Interviewer: What chemical problem does this site pose?

Designer: The target, a DUF1398 family protein from a Deltaproteobacteria bacterium, presents a strand edge beside a partly nonpolar helix. A binder has to satisfy backbone hydrogen bonds while fitting side chains against both. The structures and binding effects discussed here are all computed, not measured.

Interviewer: The target sequence is MSPEVYAAIHDCAVESSLGKLHFGEVLRRLSAAGVESYHADYRDGHTRYYLPNGDTTAVLLGHEHPPIAEALDADALQEAIRGSQRGDVRYPEFIVRSCAAGCVGYVVWIAGRHVTYFGRRGEQHVERFPASL

The starting minibinder, 90 residues long, is MLLSILKFEDDEYIFLIVKLYKDGKVEEEEAKLDIKDPEKFEKQMKELEETLRKLLPEVSEEKFEKVLKIVRKFIEMGPEVEGLLIIHIN

Modelled complex:
């Protein structure tokens, strides 16, 4: 992985964690860096980024995740996702709300233009990118 | 406040870029750890601990020990598994 791509991914992660980026900006930066997908696992505290050539890198969160509800509340999750897509919900708030909705993590398929969110029992909620993204 | 540590590693050294984001400001520090010399490594780890203590003067001893434990664990992990550590410190 080139030093420039490595830095771009990690700078994006820091700014997102600071609440400075909305989801569309994250997608544009990661797409420009060549990321094809990334997987966040709330309980393990890792987000792993994948490039087409097989290169990966990860961000470790050194703090506990918010409480995660037992059951997936698809309506509450969708409201948080749609807020994030509109730019009304930044990543720190999204994490709290998605955990409260029972989400344990997600995979953003940048090339596939959708996100798959997971619950504790393998429940899935798929949300496609809006056409404007 | 947010603490970030970006790790770069080769056969001889671990390089760290440490940033503290607080009140809209960023403080940056660098560290270098010698992988092949255990005595130097331990000395450099102590220097890093002192640097982190100075960056976080308002953090309780109990919270600081938790932060330091996480930082030590991160330094010992491979870069491809975790290249960046992010800690939200309240």
């Amino acid at each position: 992985m080139s030093p420039e791509v490595y830095a771009a991914i990690h700078d994006c992660a820091v700014e997102s964690s600071l609440g400075k980026l909305h989801f569309g900006e994250v997608l544009r930066r990661l797409s420009a860096a060549g990321v094809e997908s990334y997987h966040a696992d709330y309980r393990d505290g890792h987000t792993r980024y994948y490039l087409p050539n097989g290169d990966t890198t990860a961000v470790l969160l050194g703090h506990e995740h918010p409480p995660i509800a037992e059951a997936l509340d698809a309506d509450a999750l969708q409201e948080a996702i749609r807020g994030s897509q509109r730019g009304d919900v930044r990543y720190p708030e999204f994490i709290v709300r998605s955990c409260a909705a029972g989400c344990v993590g997600y995979v953003v398929w940048i090339a596939g233009r959708h996100v798959t969110y997971f619950g504790r029992r393998g429940e899935q909620h798929v949300e496609r990118f809006p056409a404007s993204l | 406040m947010l603490l970030s540590i970006l790790k770069f590693e080769d056969d001889e050294y671990i390089f760290l870029i440490v940033k503290l984001y607080k009140d809209g400001k960023v403080e940056e520090e660098e560290a270098k750890l010698d992988i092949k010399d255990p005595e130097k490594f331990e000395k450099q780890m102590k220097e890093l601990e002192e640097t982190l203590r100075k960056l976080l003067p308002e953090v309780s001893e109990e919270k600081f020990e938790k932060v330091l434990k996480i930082v030590r664990k991160f330094i010992e992990m491979g870069p491809e598994v975790e290249g960046l550590l992010i800690i939200h410190i309240n």

How do they meet?

Designer: The binder's fourth strand pairs with target Ala58, Leu60 and Gly62, while its first strand lies against the helix running through target Tyr6 and Leu18. This design is the reference until a variant improves on it, and only then do mutations carry forward.

Interviewer: What do G83Q, L85M and I86Y do in that fourth strand?

Designer: They are predicted to diminish binding sharply. Binder Gln83 loses glycine's hydrogen bonds to target Tyr6 and Ala58, and Tyr86 trades target Val14 for Ala13. Met85 still meets target Leu60. Added bulk may disturb the strand pairing.

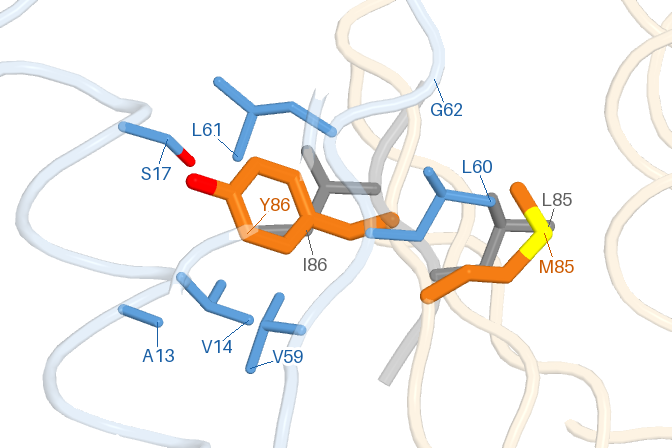
I86Y and L85M near target Val14 and Leu60, with old side chains gray, new ones orange and target residues blue. Only one of the repeated predictions is pictured each time, with dashes for its possible hydrogen bonds; a bond that most other predictions lack is treated as absent in the text.

Interviewer: And L2Y, G83M and L84V?

Designer: Predicted affinity decreases. The binder shifts, with Met83 taking over position 84's contacts to target His10, Val14 and Val59, and Val84 moving to Leu60. Binder Tyr2 swaps target Ser17 for Val14, and the first strand loses its hold on target Tyr6.

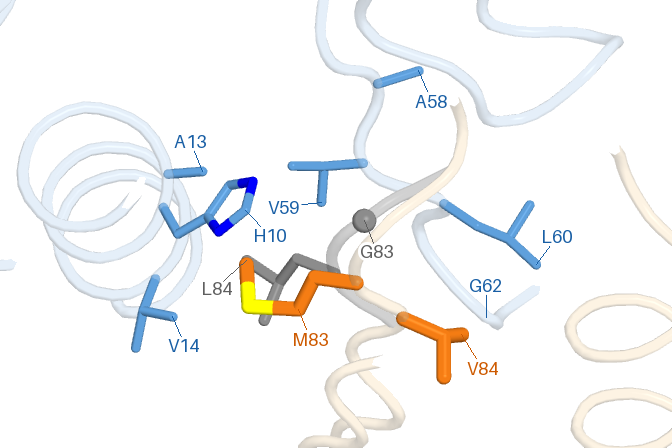
G83M and L84V with target His10, Val14 and Leu60.

Interviewer: What about L6M, E82K and L85I?

Designer: The trio is predicted to diminish binding. Binder Met6 keeps leucine's partners and Ile85 adds target Gly62, but Lys82 leaves target Leu60, and binder His88 loses its hydrogen bond to His63. No single cause stands out.

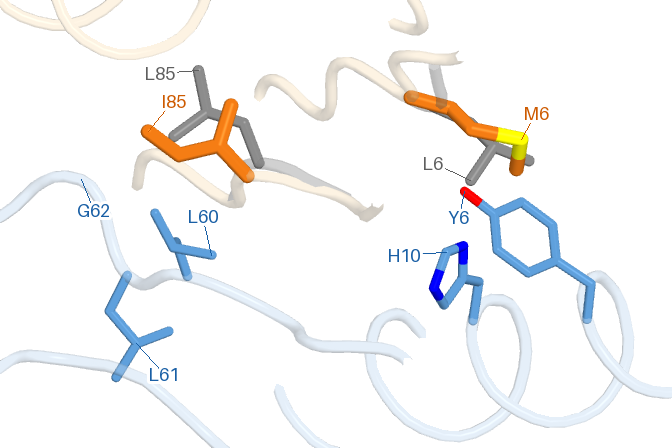
L85I and L6M with target Tyr6, His10 and Leu60.

Interviewer: Suppose E82K comes with its loop neighbor V81H.

Designer: Predicted affinity is essentially unchanged. The backbone bond from binder position 81 to target Arg48 disappears, as does position 82's packing on Leu60, so those contacts seem dispensable here.

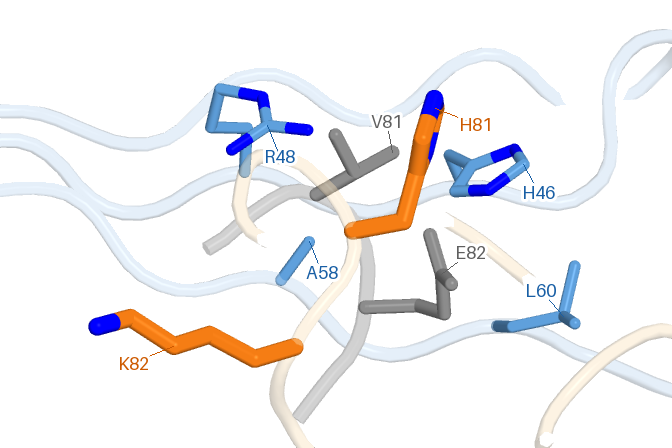
E82K and V81H near target His46, Arg48 and Leu60.

Interviewer: How does E80I with L84Y fare?

Designer: Predicted affinity decreases steeply. Binder Ile80 gives up the backbone bond to target Arg48. Tyr84 keeps its strand pairing but loses target Val14, and neighboring helix contacts go too. The rigid ring may fit poorly in this setting.

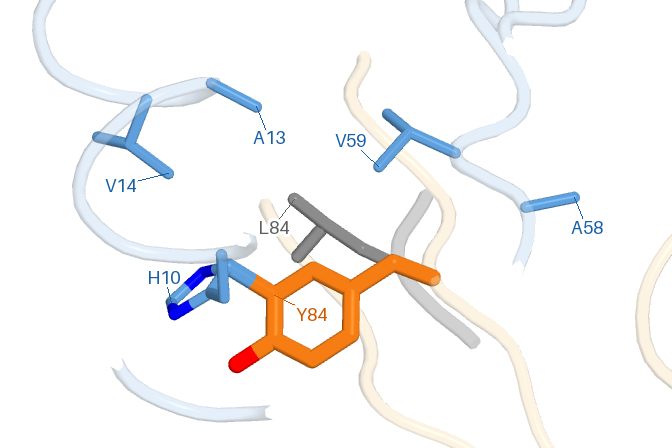
L84Y among target His10, Val14 and Val59.

Interviewer: And L2M and F8M, in the first strand?

Designer: They leave predicted binding about level. Binder Met2 keeps target Ser17 and Leu18 and adds Val14, while Met8 still rests on target Tyr6. Flexible, nonpolar methionine appears an adequate substitute at both.

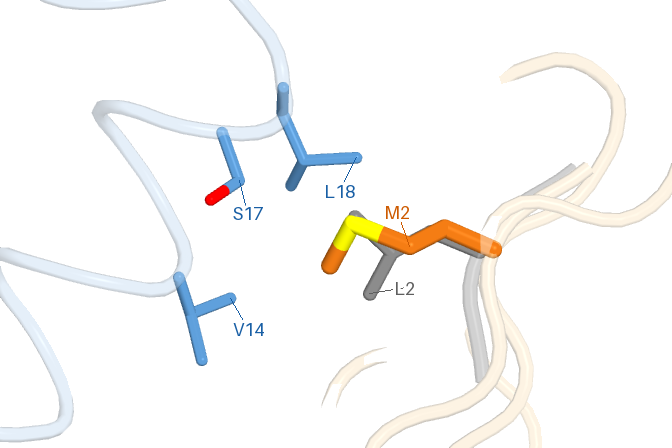
L2M beside target Val14, Ser17 and Leu18.

Interviewer: What happens with L2S and Y21F?

Designer: A large decrease in affinity is predicted. Binder Ser2 scarcely reaches target Leu18, and second-strand Phe21 keeps Val14 but loses Leu18. That leucine probably needs nonpolar cover. Backbone bonds to target Tyr6 also vanish.

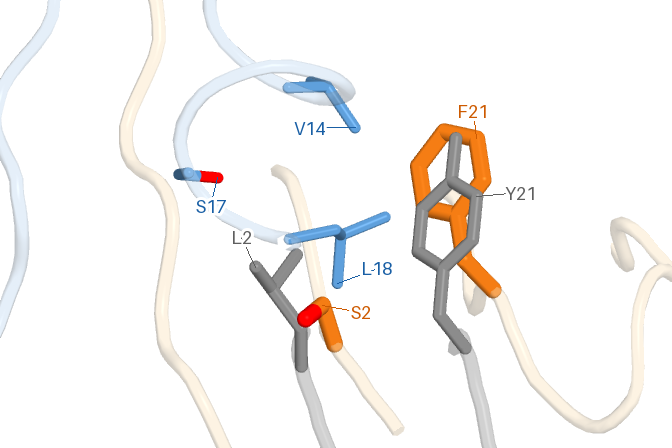
Y21F and L2S near target Val14, Ser17 and Leu18.

Interviewer: What of I70V, in the second helix, with L84M?

Designer: This variant is predicted to boost binding and becomes the reference. Binder Val70 draws back from target Gly62, while Met84 keeps His10, Val14 and the strand pairing but drops Val59. Methionine may settle more comfortably, though the contacts don't explain the gain.

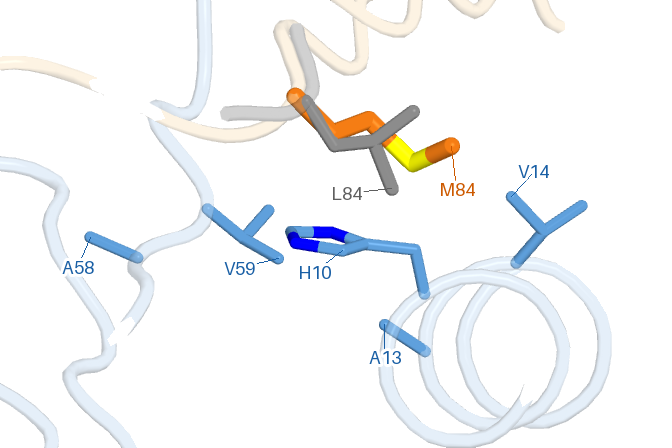
L84M with target His10, Val14 and Val59.

Interviewer: Next, E82R and M84P?

Designer: Predicted affinity holds roughly steady. Proline has no backbone NH, and binder Pro84 loses the bond to target Ala58, also trading Val14 for Val59. Arg82 now lies on target Tyr6 and binder Ser4 bonds to His10, perhaps compensating.

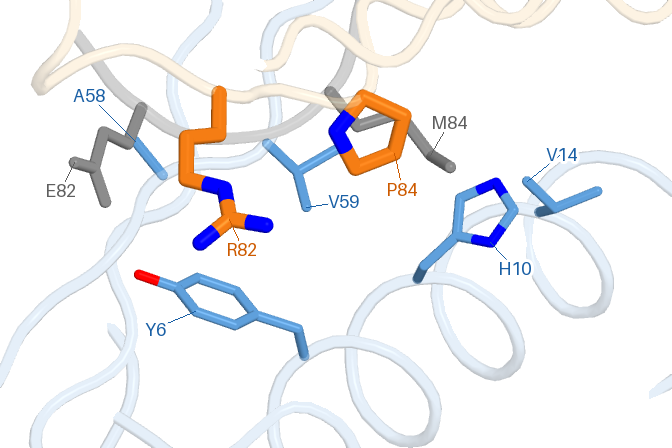
M84P and E82R near target Tyr6, His10 and Ala58.

Interviewer: And F74Y with L85P?

Designer: Together they are predicted to diminish binding greatly. Both binder positions sat against target Leu60, and both now merely graze it. Uncovering that leucine is a plausible cost, and proline may also distort the strand.

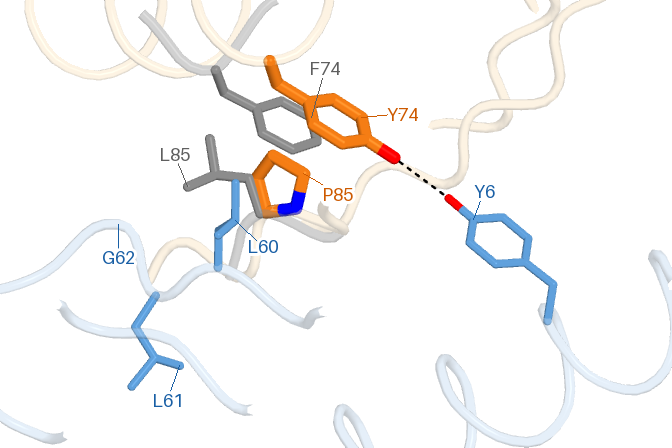
L85P and F74Y around target Leu60.

Interviewer: What comes of L6Y and V81N?

Designer: Predicted affinity decreases. Binder Asn81 gains a backbone bond to target Arg48, but the new tyrosine keeps only His10 of leucine's partners. Binder Lys7, Phe8 and Gly83 also let go of target Tyr6, suggesting that the larger ring displaces them.

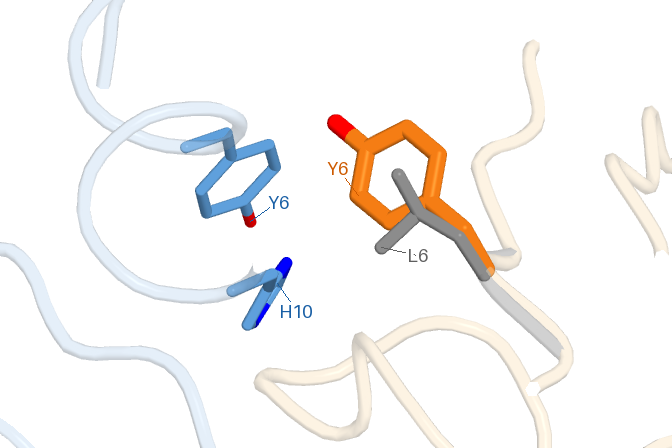
Binder L6Y beside target Tyr6 and His10.

Interviewer: How about F74L, M84F and I86V?

Designer: They are predicted to diminish binding. Binder Phe84 spreads across more of the target, including Tyr6, Ile9 and Ala13. However, the shorter Val86 retains only Val59 for packing, and Leu74 hardly reaches Leu60. Those losses may outweigh the broader contact.

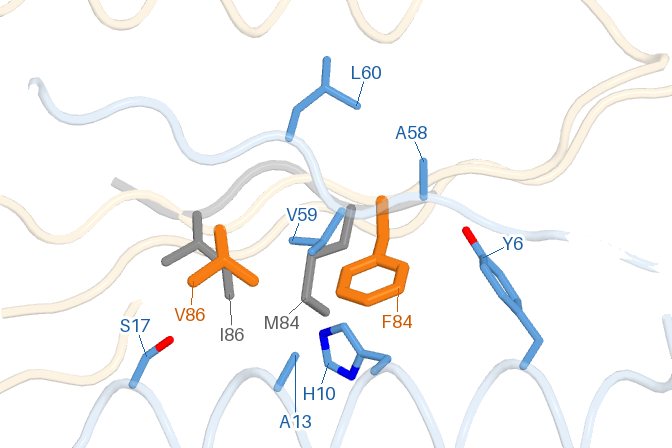
M84F and I86V with target His10, Ala13 and Val59.

Interviewer: And M84S with I86F?

Designer: Little change in affinity is predicted. Binder Ser84 loses target Val14 but hydrogen-bonds to His10. Phe86 preserves isoleucine's packing and adds a backbone bond to His63. A small polar residue seems tolerable at 84, at least with this neighbor.

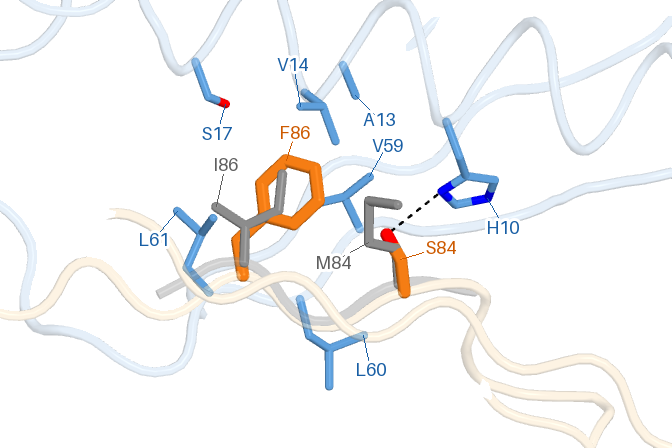
I86F and M84S with target His10, Val14 and Leu61.

Interviewer: What do F8Y and E82P bring?

Designer: Predicted affinity increases, making this the reference. Binder Tyr8 stays on target Tyr6. Where glutamate only brushed Ala58, Pro82 nestles against target His46, Ala58, Val59 and Leu60. Its ring may stiffen the loop and bury surface, though either mutation could contribute.

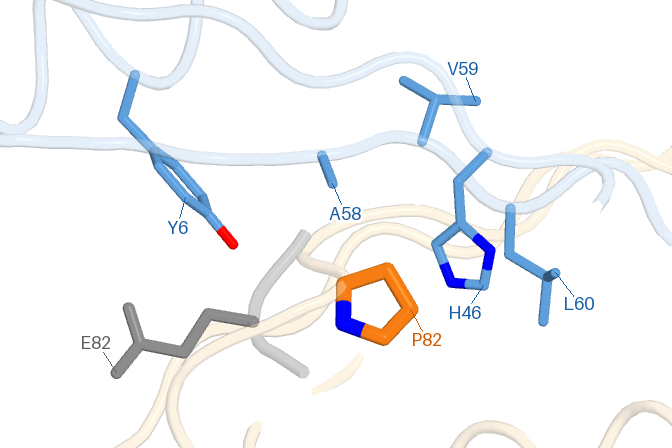
E82P near target His46, Ala58, Val59 and Leu60.

Interviewer: Then M84L and L85I?

Designer: The pair is predicted to diminish binding substantially. Binder Leu84 loses target Val14 and the backbone bond to Ala58, and Gly83 loses its bond to Tyr6. Ile85 adds Gly62 to its Leu60 contact, apparently too little to compensate.

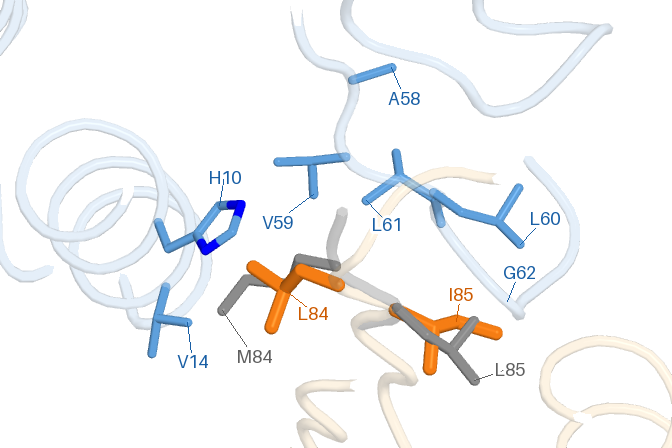
M84L and L85I near target Val14, Ala58 and Leu60.

Interviewer: And L85I with E80D and I87K?

Designer: This combination is predicted to boost binding and becomes the reference. The strand slips by one residue, so binder Ile85 faces target Ala13, Val14 and Val59 and pairs with Leu60 and Gly62. Asp80, whose predecessor had no lasting contact, forms a salt bridge with target Arg48. Lys87 leaves Gly62 to hydrogen-bond with His63 and the Ser17 backbone. The mutations probably cooperate in this new alignment.

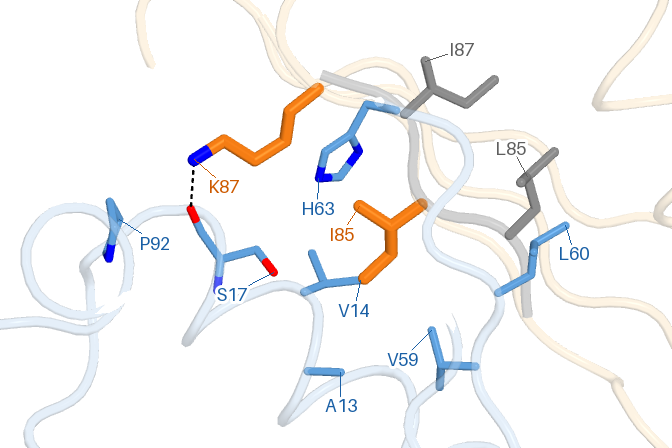
L85I and I87K with target Val14, Ser17, Val59 and His63.

Interviewer: What about G83A and I86V?

Designer: Predicted affinity decreases markedly. Binder Ala83 keeps the pairing with target Leu60 and now touches His10, while Val86 stays on Gly62. Binder Leu6 loses target Tyr6 and Ala7, so even a methyl group at 83 may push the first strand away.

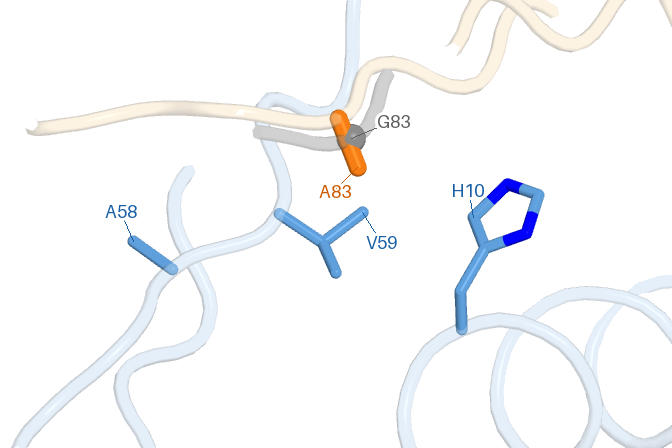
G83A near target His10, Ala58 and Val59.

Interviewer: And P82N with K87F?

Designer: These are predicted to diminish binding severely. Binder Asn82 exchanges packing on target Tyr6 for a backbone bond to Thr57. Phe87 loses lysine's bonds to Ser17 and His63 and rests on Gly62. The binder shifts and Met84 returns to target His10 and Val14, suggesting that the replaced residues helped hold the newer alignment.

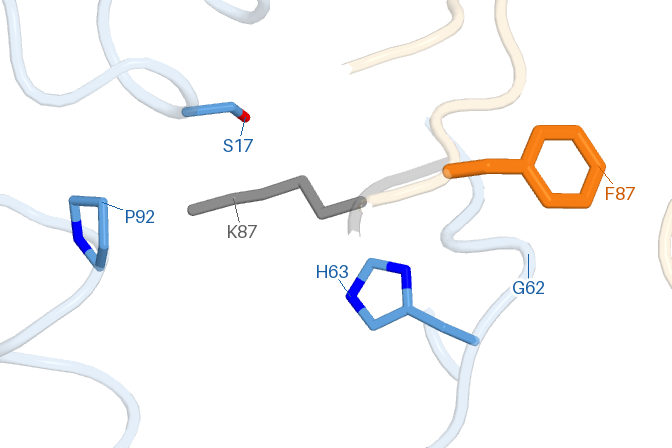
K87F near target Ser17, Gly62 and His63.

Interviewer: What follows from K7M, P82M and K87T?

Designer: Predicted affinity decreases. Binder Met7 loses the backbone bond to target Tyr6, though Met82 stays on that ring and pairs with Ala58. Thr87 hydrogen-bonds to His63 but no longer to Ser17, perhaps being too short to bridge both.

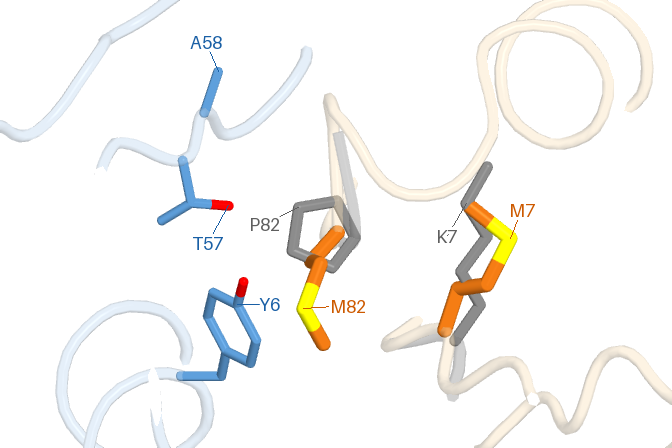
P82M and K7M near target Tyr6, Thr57 and Ala58.

Interviewer: Which design is best overall?

Designer: The one carrying F8Y, I70V, E80D, E82P, L84M, L85I and I87K. Its predicted binding is far stronger than the starting design's, and the modelled interface is confident.

Its sequence is MLLSILKYEDDEYIFLIVKLYKDGKVEEEEAKLDIKDPEKFEKQMKELEETLRKLLPEVSEEKFEKVLKVVRKFIEMGPDVPGMIIKHIN

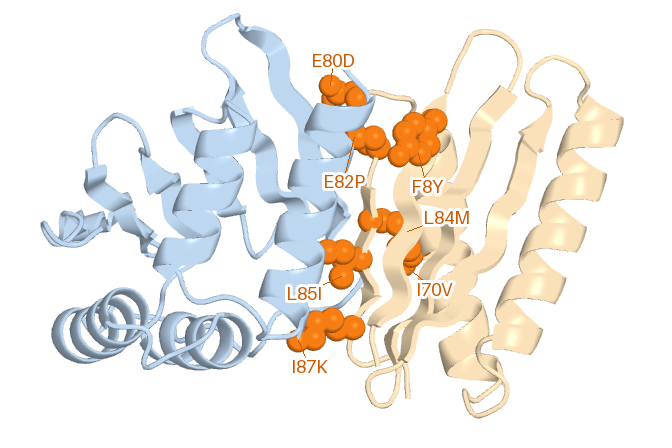
The final complex, with the target pale blue, the binder pale orange and side chains that differ from the start as orange spheres.

Interviewer: So what does this target want from a binder?

Designer: The predictions favor a strand paired with target Leu60 and Gly62, with binder Gly83 left small and Ile85 filling the nonpolar patch at Ala13, Val14 and Val59. They favor hydrophobic cover for target Leu60 from binder Phe74, Met77 and Met84, and for Leu18 from binder Leu2 and Tyr21. Binder Leu6, Tyr8 and Pro82 surround target Tyr6. At the ends, an acid at binder 80 suits target Arg48, and a long hydrogen-bond donor at 87 suits Ser17 and His63.

They disfavor side chains at binder 83, proline at 85, a bulky ring at 6, and uncovering either target leucine. Since these preferences come from combined mutations, each depends on its neighbors and on how the strand lines up.